# Self-Study: A Nanobody Against a Lipocalin-like Domain

The target is a lipocalin-like domain-containing protein from Chitinophaga, possibly one domain of a longer chain.

Target sequence: MRTLILLFAAALMGACSSRSDNNAPGSVPAGTWRVTHFSERGSDETGDFSGYVFTFAANGSATAVKATTSKTGSWSMSSNNTRFNIDFGAKTDANKPLGELTDDWVIISITNNEIKLTDDNTSSAEFLTFGKN

Starting nanobody, the first working design: QVQLQESGGGLVQPGGSLRLSCAASGRIDSDAVASWFRQAPGKEREFVAVAFWGIDLTFYADSVQGRFTVSRDDAKNTVYLQMNSLKPEDTAVYYCAIEQIGPTAEGGIYWGQGTQVTVSS

Predicted complex (target, then binder):
């Protein structure tokens, strides 16, 4: 009974992909989060996220709540814990500000109180930080 | 509060090199990032390069990849842009920016006044 194993492997990962909701959720400390920094192309846009409270549930569900409005999306981490993927829908003007968070982010660090992310897109300088509430 | 001063710009022939400096006054936390941008006449400001304080992570615009290198000297609170194999298309005013990206950052992005780089034969 040893054989199932390795590719359990496969089972664990089912789908090792870099930009997919298939990634298993990684280790994000429990609690609620807020955006404490967001900038792109040298413009600080942190204020666009004022009042939003975020959760990242173990089942891969992400939520963003502001006043009586809520939006559900998804999150995951790459199997090597170098990427934090967020999907709140398309990056369109109609979906701002939450659509701006949709990306395959590079993890700078994750701690009990902070999730620091950057985008390695060579045409922008994007930085995103969540602080724990 | 951080104040930034760029220097090292000038006139250089194609294929030449320049090293730009960005000296920062004031406190720079380990959560800071330093970026270089440039703006040519009649064009929008564009990203050039970024370096993180405290970790070994840098990114470059495609147009400068392999020719430019960003670095920092923590003791001097200074960020550098080494620009090699310069082309006329690199002619622009170069700006440095410092921003704090941690959850306790004072906010905002601090900009220098810019330094002119002109590449012409």
């Amino acid at each position: 009974m040893r054989t199932l194993i390795l590719l359990f492997a496969a089972a664990l990962m089912g789908a090792c992909s870099s930009r997919s909701d298939n990634n298993a959720p990684g280790s994000v400390p429990a609690g609620t989060w807020r955006v404490t920094h967001f900038s792109e192309r040298g413009s600080d846009e942190t204020g666009d996220f004022s009042g939003y409270v975020f959760t990242f549930a173990a089942n891969g569900s992400a939520t963003a709540v502001k006043a009586t409005t809520s939006k559900t999306g998804s999150w995951s981490m790459s199997s090597n814990n170098t990427r934090f993927n967020i999907d709140f829908g398309a990056k369109t003007d109609a979906n701002k500000p939450l659509g701006e968070l949709t990306d395959d982010w590079v993890i700078i660090s994750i701690t009990n109180n902070e999730i620091k992310l950057t985008d390695d897109n060579t045409s922008s300088a994007e930085f995103l930080t969540f602080g724990k509430n | 509060q951080v104040q930034l001063q760029e220097s090292g710009g000038g006139l250089v022939q194609p294929g030449g090199s320049l090293r730009l400096s960005c000296a920062a006054s004031g406190r720079i936390d380990s959560d800071a990032v330093a970026s270089w941008f440039r703006q040519a006449p009649g064009k929008e400001r564009e990203f050039v390069a970024v370096a993180f304080w405290g970790i070994d992570l840098t990114f470059y615009a495609d147009s400068v990849q392999g020719r430019f290198t960003v670095s920092r000297d923590d003791a001097k609170n200074t960020v550098y842009l080494q620009m090699n194999s310069l082309k006329p298309e690199d002619t622009a005013v170069y700006y440095c920016a410092i921003e704090q990206i941690g959850p306790t950052a004072e906010g905002g992005i601090y900009w220098g006044q810019g330094t002119q780089v002109t590449v012409s034969s």

Every structure and every verdict on binding below is computed from a modelled interface, not measured.

## 1. G102K

The nanobody's G102 sits in CDR3 and makes only slight contact with the target's T36, E114, K116 and T129, all on strands. The substitution puts a long, positively charged side chain where there was none. Does the G102K variant represent an improvement in binding to the target?

Result: No, a large predicted regression. The model no longer places the nanobody with confidence, so K102 has no contacts to read. A likely reason is size: glycine fits closely here, and lysine needs far more room. The working design is unchanged.

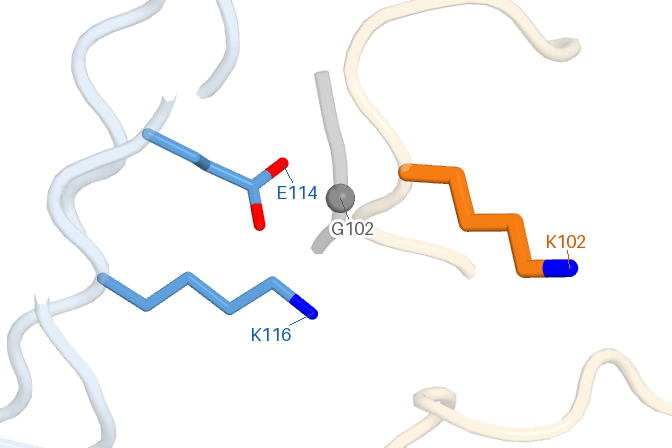
Close-up of G102K with target residues E114 and K116; the old side chain is gray, the new one orange and the target blue. Here and below, any dashes link polar atoms that lie close in one sampled model; some don't hold up in repeat predictions, and the text doesn't count them.

## 2. I101F

I101, in CDR3, packs against the target's H37, K116 and F127, and its backbone hydrogen-bonds to T129. The substitution swaps a branched aliphatic side chain for a larger aromatic one. Indicate whether I101F raises, lowers, or preserves binding to the target.

Result: Lowers it, by a wide predicted margin. No reliable placement of the nanobody remains, so the fate of each contact is unknown. Both side chains are nonpolar, which suggests that phenylalanine's size or shape is the problem. I101 stays.

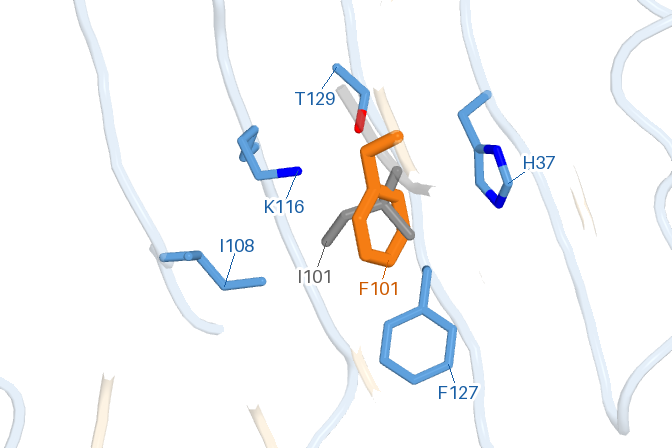
Close-up of I101F with target residues H37, I108, K116, F127 and T129.

## 3. E99Q

E99, in CDR3, hydrogen-bonds to the target's H37 and S39 and also packs against F127. Glutamine is nearly the same size but carries no charge. Tell me if E99Q compromises binding.

Result: Yes, binding is predicted to be badly compromised, and the model loses its grip on how the two proteins meet. Since size hardly changes, the likely loss is the negative charge, which suits the polar pair H37 and S39. E99 is kept.

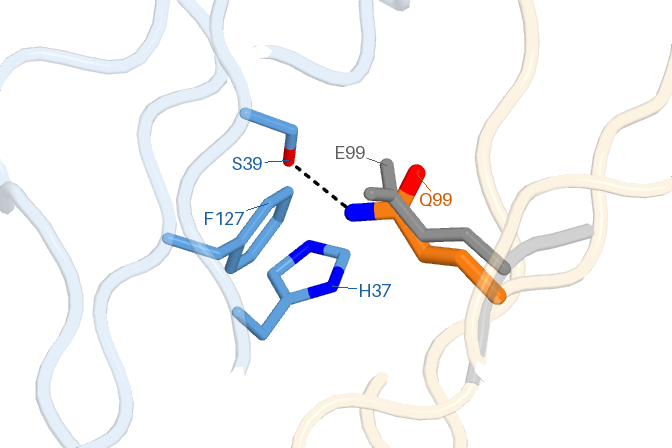
Close-up of E99Q with target residues H37, S39 and F127.

## 4. L57V

L57 lies in CDR2 and has no lasting contact with the target in the model. Valine is also aliphatic, only slightly smaller. Is L57V likely to strengthen binding?

Result: No, it probably weakens it, and the predicted drop is large. The variant yields no trustworthy arrangement at the site. The contacts do not explain this, because L57 had none to lose. The working design keeps L57.

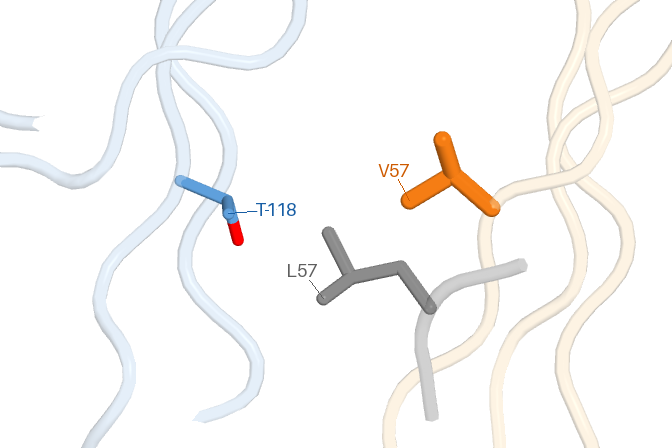
Close-up of L57V with target residue T118.

## 5. Q100Y

Q100, in CDR3, reaches the target through its backbone, which hydrogen-bonds to H37. Its side chain has no listed contact. The substitution replaces a polar amide with a large aromatic ring bearing a hydroxyl. Is the Q100Y variant a stronger or weaker binder than the running best?

Result: Stronger, by prediction. Y100 keeps the same backbone hydrogen bond to H37, and no other contact changes, so the contacts do not account for the gain. Q100Y is carried forward, and the working design now has Y100.

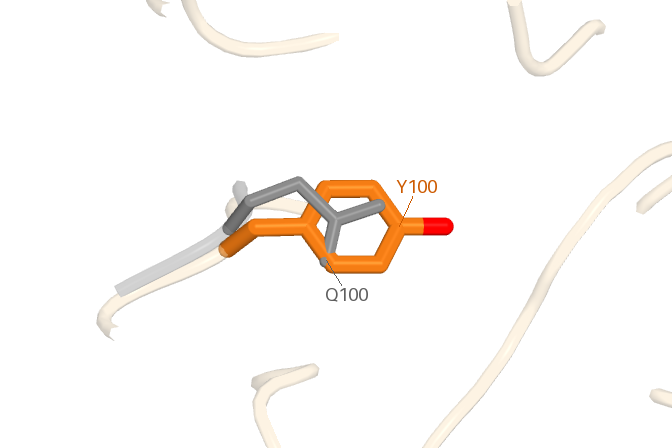
Close-up of Q100Y; no target residue is close enough to be drawn.

## 6. S35F

S35, in CDR1, only just reaches the target's F127. Phenylalanine would replace a small polar side chain with a bulky aromatic one, facing another aromatic residue. Does the S35F variant represent an improvement in binding to the target?

Result: No, a regression, and a large one by prediction. The nanobody can no longer be placed confidently. An aromatic partner for F127 sounds attractive, but the likely obstacle is bulk, in a position that held only a small side chain. S35 remains.

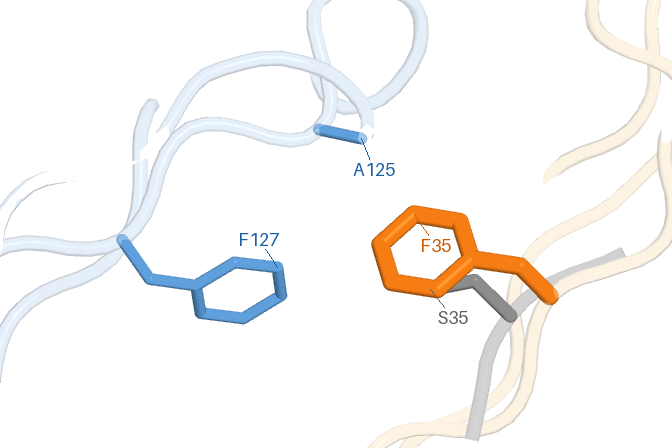
Close-up of S35F with target residues A125 and F127.

## 7. A105S

A105, in CDR3, has no lasting contact with the target. Serine adds a single hydroxyl, making the side chain slightly larger and polar. Indicate whether A105S raises, lowers, or preserves binding to the target.

Result: Raises it, according to the model. S105 now packs against the target's T36, and the backbones of G102 and G107 each gain a hydrogen bond with T36. In exchange, framework residue F47 loses its packing on S124. A small polar side chain probably suits the neighbourhood of T36, itself small and polar. A105S joins Q100Y in the working design.

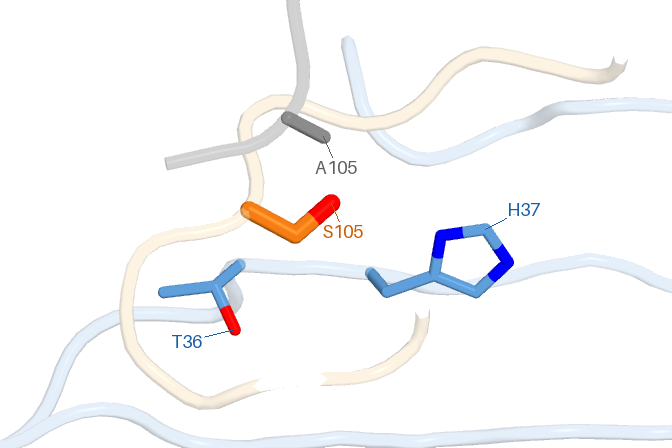
Close-up of A105S with target residues T36 and H37.

## 8. Y100T

Y100, brought in by an earlier substitution, touches the target only through its backbone hydrogen bond to H37. Threonine keeps a hydroxyl but discards the aromatic ring. Tell me if Y100T compromises binding.

Result: Yes, binding is predicted to be severely compromised, with no dependable placement left. Losing the large ring may matter, but the ring had no listed contact with the target, so the contacts give no clear reason. Y100 stays.

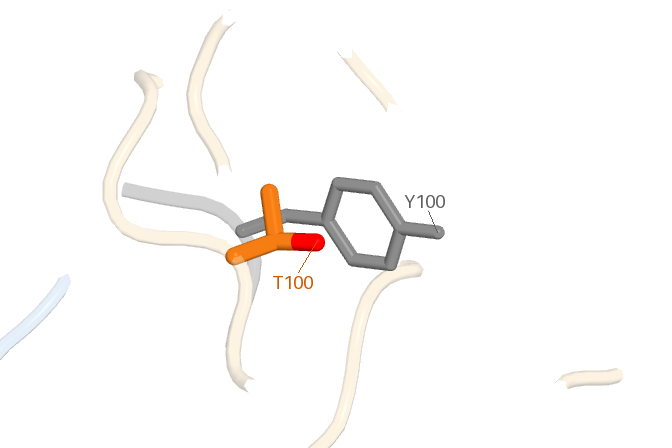
Close-up of Y100T; no target residue is close enough to be drawn.

## 9. F52H

F52, in CDR2, packs against three target residues on strands: I108, T118 and F127. Histidine is also an aromatic ring, but smaller and more polar. Is F52H likely to strengthen binding?

Result: No, it probably weakens it. H52 still packs on I108 and F127 but loses T118. Elsewhere, S105 and the backbone of G107 lose their contacts with T36, while F47 regains S124. A smaller, more polar ring is probably a poorer match for this largely greasy patch. F52 is retained.

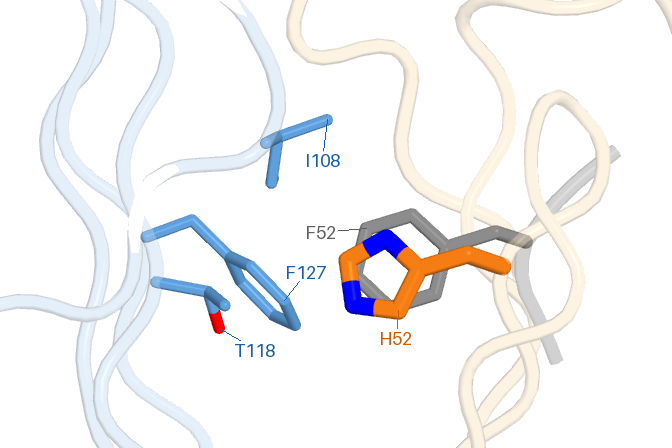
Close-up of F52H with target residues I108, T118 and F127.

## 10. V33T

V33, in CDR1, packs against the target's F127. Threonine has much the same size and branching but exchanges a methyl group for a hydroxyl. Is the V33T variant a stronger or weaker binder than the running best?

Result: Weaker, by a large predicted margin, and the model cannot settle on a binding arrangement. With size nearly constant, the added polarity beside aromatic F127 is the likely culprit. V33 stays in the working design.

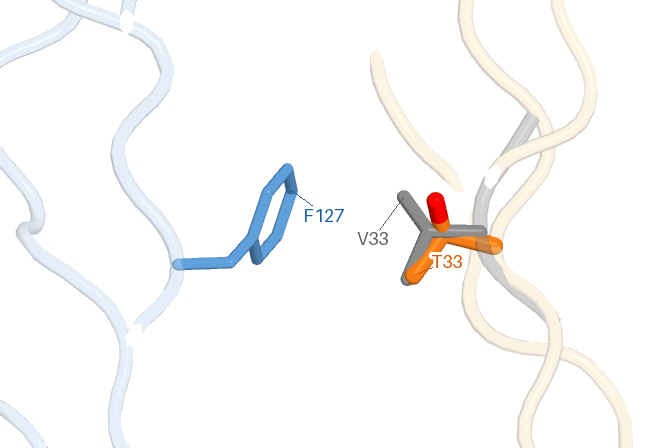
Close-up of V33T with target residue F127.

## 11. V33M

The same CDR1 position, still packed against F127, now receives methionine, which is nonpolar like valine but longer and more flexible. Does the V33M variant represent an improvement in binding to the target?

Result: No, a regression, again predicted to be large, with no arrangement the model can stand behind. Methionine keeps the nonpolar character, so its greater length is the likelier fault. The position seems to need a side chain both nonpolar and compact. V33 is kept.

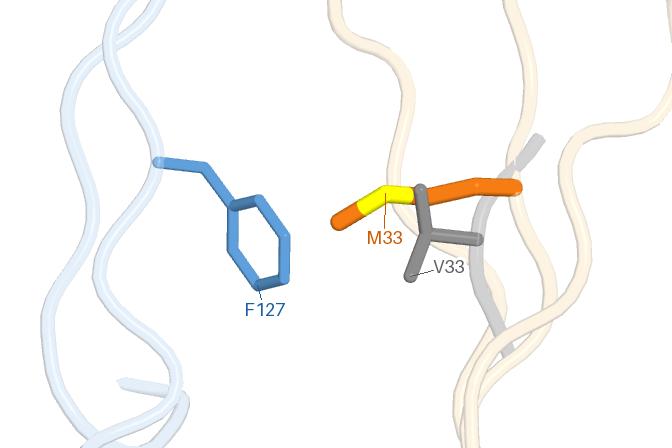
Close-up of V33M with target residue F127.

## 12. F52V

F52 still packs against the target's I108, T118 and F127. Valine is nonpolar too, but much smaller and without a ring. Indicate whether F52V raises, lowers, or preserves binding to the target.

Result: Lowers it, the model predicts. V52 holds on to I108 alone, and the contacts of S105 and the G107 backbone with T36 disappear as well. Valine is probably too small to cover all three residues that phenylalanine reaches. F52 remains.

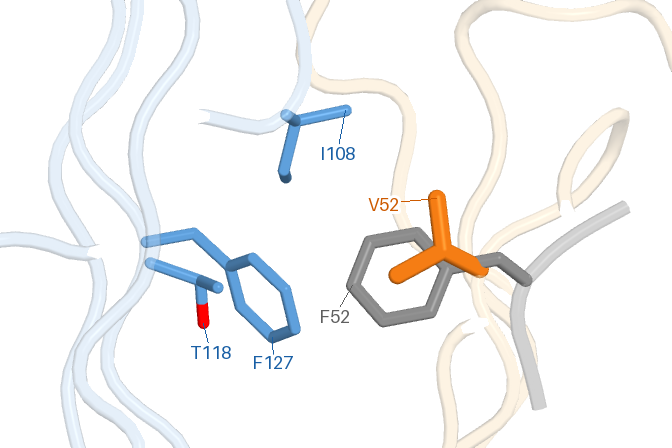
Close-up of F52V with target residues I108, T118 and F127.

## 13. S105G

S105, introduced earlier, packs against the target's T36. Glycine removes the side chain altogether. Tell me if S105G compromises binding.

Result: Yes, binding is predicted to be compromised. G105 has only a faint contact with T36. The backbone hydrogen bonds of G107 with T36 and of G108 to D44 are lost, though F47 regains its packing on S124. With no side chain, glycine offers T36 little to pack against, which is the probable reason. S105 is kept.

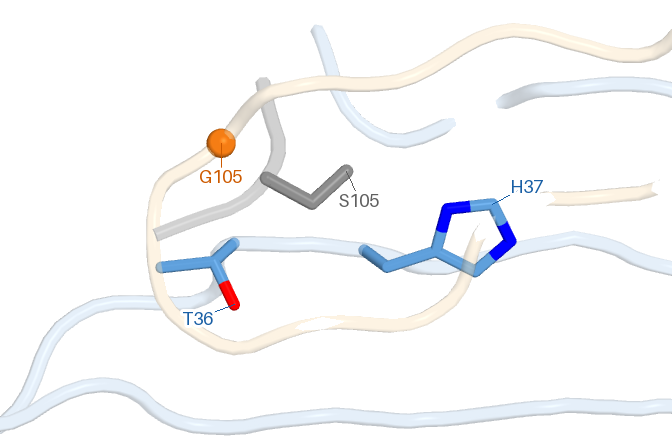
Close-up of S105G with target residues T36 and H37.

## 14. P103A

P103, in CDR3, packs against the target's E114. Alanine is smaller and lacks proline's rigid ring. Is P103A likely to strengthen binding?

Result: Yes, likely. A103 still packs on E114, and its backbone now hydrogen-bonds to that residue. F37 gains A125 and F47 gains S124, but G102, S105 and G107 all lose their listed contacts with T36. The new bond to E114 may outweigh those losses. P103A is carried forward with Q100Y and A105S.

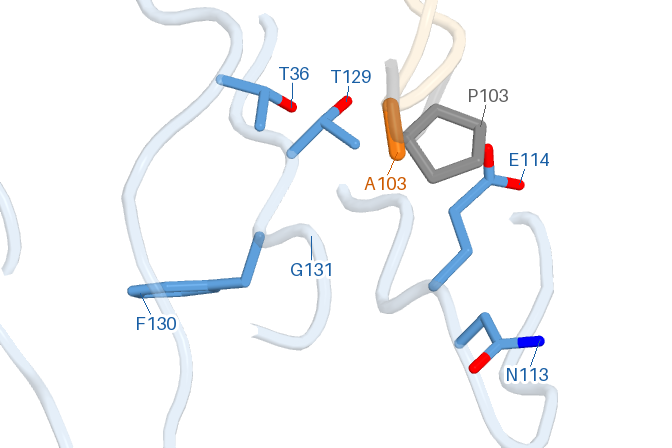
Close-up of P103A with target residues T36, N113, E114, T129, F130 and G131.

## 15. G102S

In the working design G102 has light contact with the target's T36, E114 and T129. Serine adds a small polar side chain. Is the G102S variant a stronger or weaker binder than the running best?

Result: Weaker, by prediction. S102 makes light contact with E114, K116 and T129, and A103 newly packs on T36. However, D31 in CDR1 loses its salt bridge with K116, and losing that charge pairing is the likeliest cost. G102 stays.

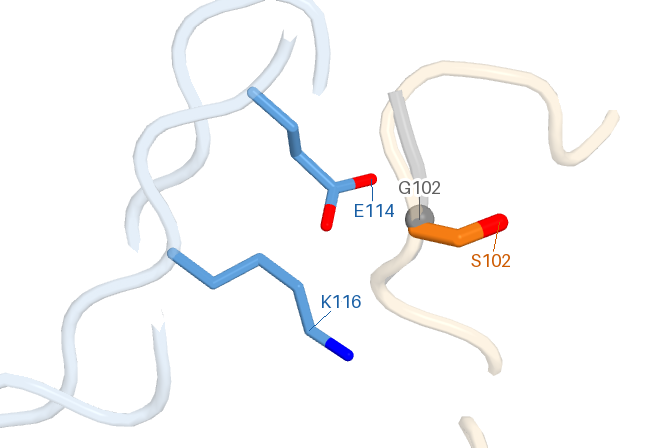
Close-up of G102S with target residues E114 and K116.

## 16. A103T

A103 packs on the target's E114 and hydrogen-bonds to it through its backbone. Threonine is larger, branched and polar. Does the A103T variant represent an improvement in binding to the target?

Result: No, a predicted regression. T103 keeps both contacts with E114 and even adds packing on T36, so the listed contacts do not explain the loss. More contact is not always better. A103 is retained.

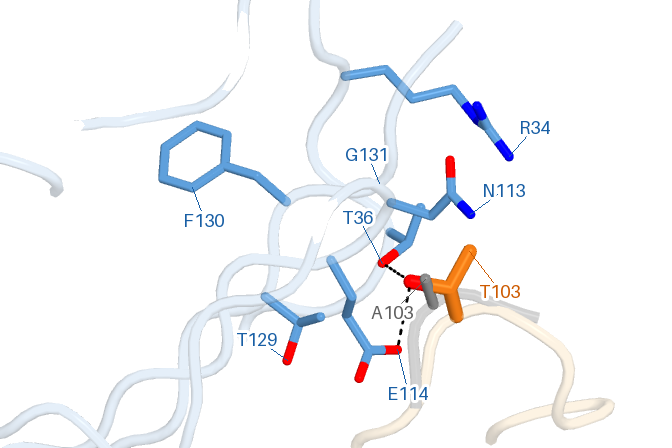
Close-up of A103T with target residues R34, T36, N113, E114, T129, F130 and G131.

## 17. G107A

G107, in CDR3, lightly touches the target's D44, on a loop. Alanine adds one methyl group. Indicate whether G107A raises, lowers, or preserves binding to the target.

Result: Preserves it, as far as the model can tell. A107 touches D44 just as lightly, and the only listed change is that F47 loses S123. A methyl group is a small addition, probably too small to matter much here. With no gain, G107 stays.

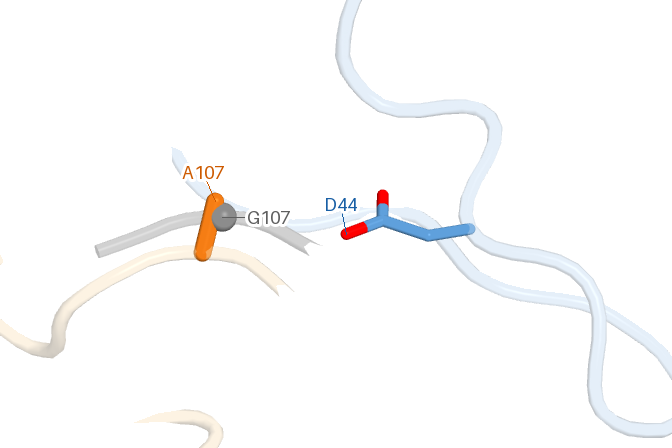
Close-up of G107A with target residue D44.

## The final design

The best design carries Q100Y, A105S and P103A together, and is predicted to bind far better than the starting nanobody.

Final nanobody sequence: QVQLQESGGGLVQPGGSLRLSCAASGRIDSDAVASWFRQAPGKEREFVAVAFWGIDLTFYADSVQGRFTVSRDDAKNTVYLQMNSLKPEDTAVYYCAIEYIGATSEGGIYWGQGTQVTVSS

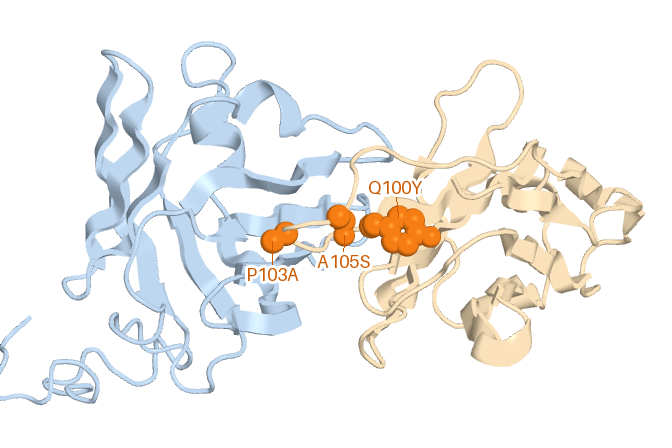
The whole final complex, with the target pale blue, the binder pale orange and the side chains that differ from the start shown as orange spheres.

## What this target wants from a binder

The predictions favor a nonpolar centre around the target's F127. Position 33 does best with compact, nonpolar valine: polar threonine and longer methionine both fail. Position 52 favors phenylalanine, large enough to span I108, T118 and F127. Position 101 favors isoleucine over phenylalanine, and S35 should not be made bulky.

Around that centre, charge and polarity matter. E99 should keep its acid facing H37 and S39. D31 pairs with K116, although it also sits near the like-charged E114; it was never varied, so its value is inferred.

In CDR3, small residues are favored at several points. Position 102 should stay glycine, since both serine and lysine weaken predicted binding. Alanine at 103 is favored over proline and threonine beside E114. Serine at 105 is favored over alanine and glycine, yet its packing on T36 is absent from the final model, so that contact cannot be the whole story. Position 107 tolerates alanine without benefit.

Two preferences remain unexplained by contacts: tyrosine at 100, over glutamine and threonine, and leucine at 57, over valine. Framework residues F37, F47 and W111, with F59 and I109, also line the modelled interface, but none was varied. Leaving them alone is caution, not a tested lesson.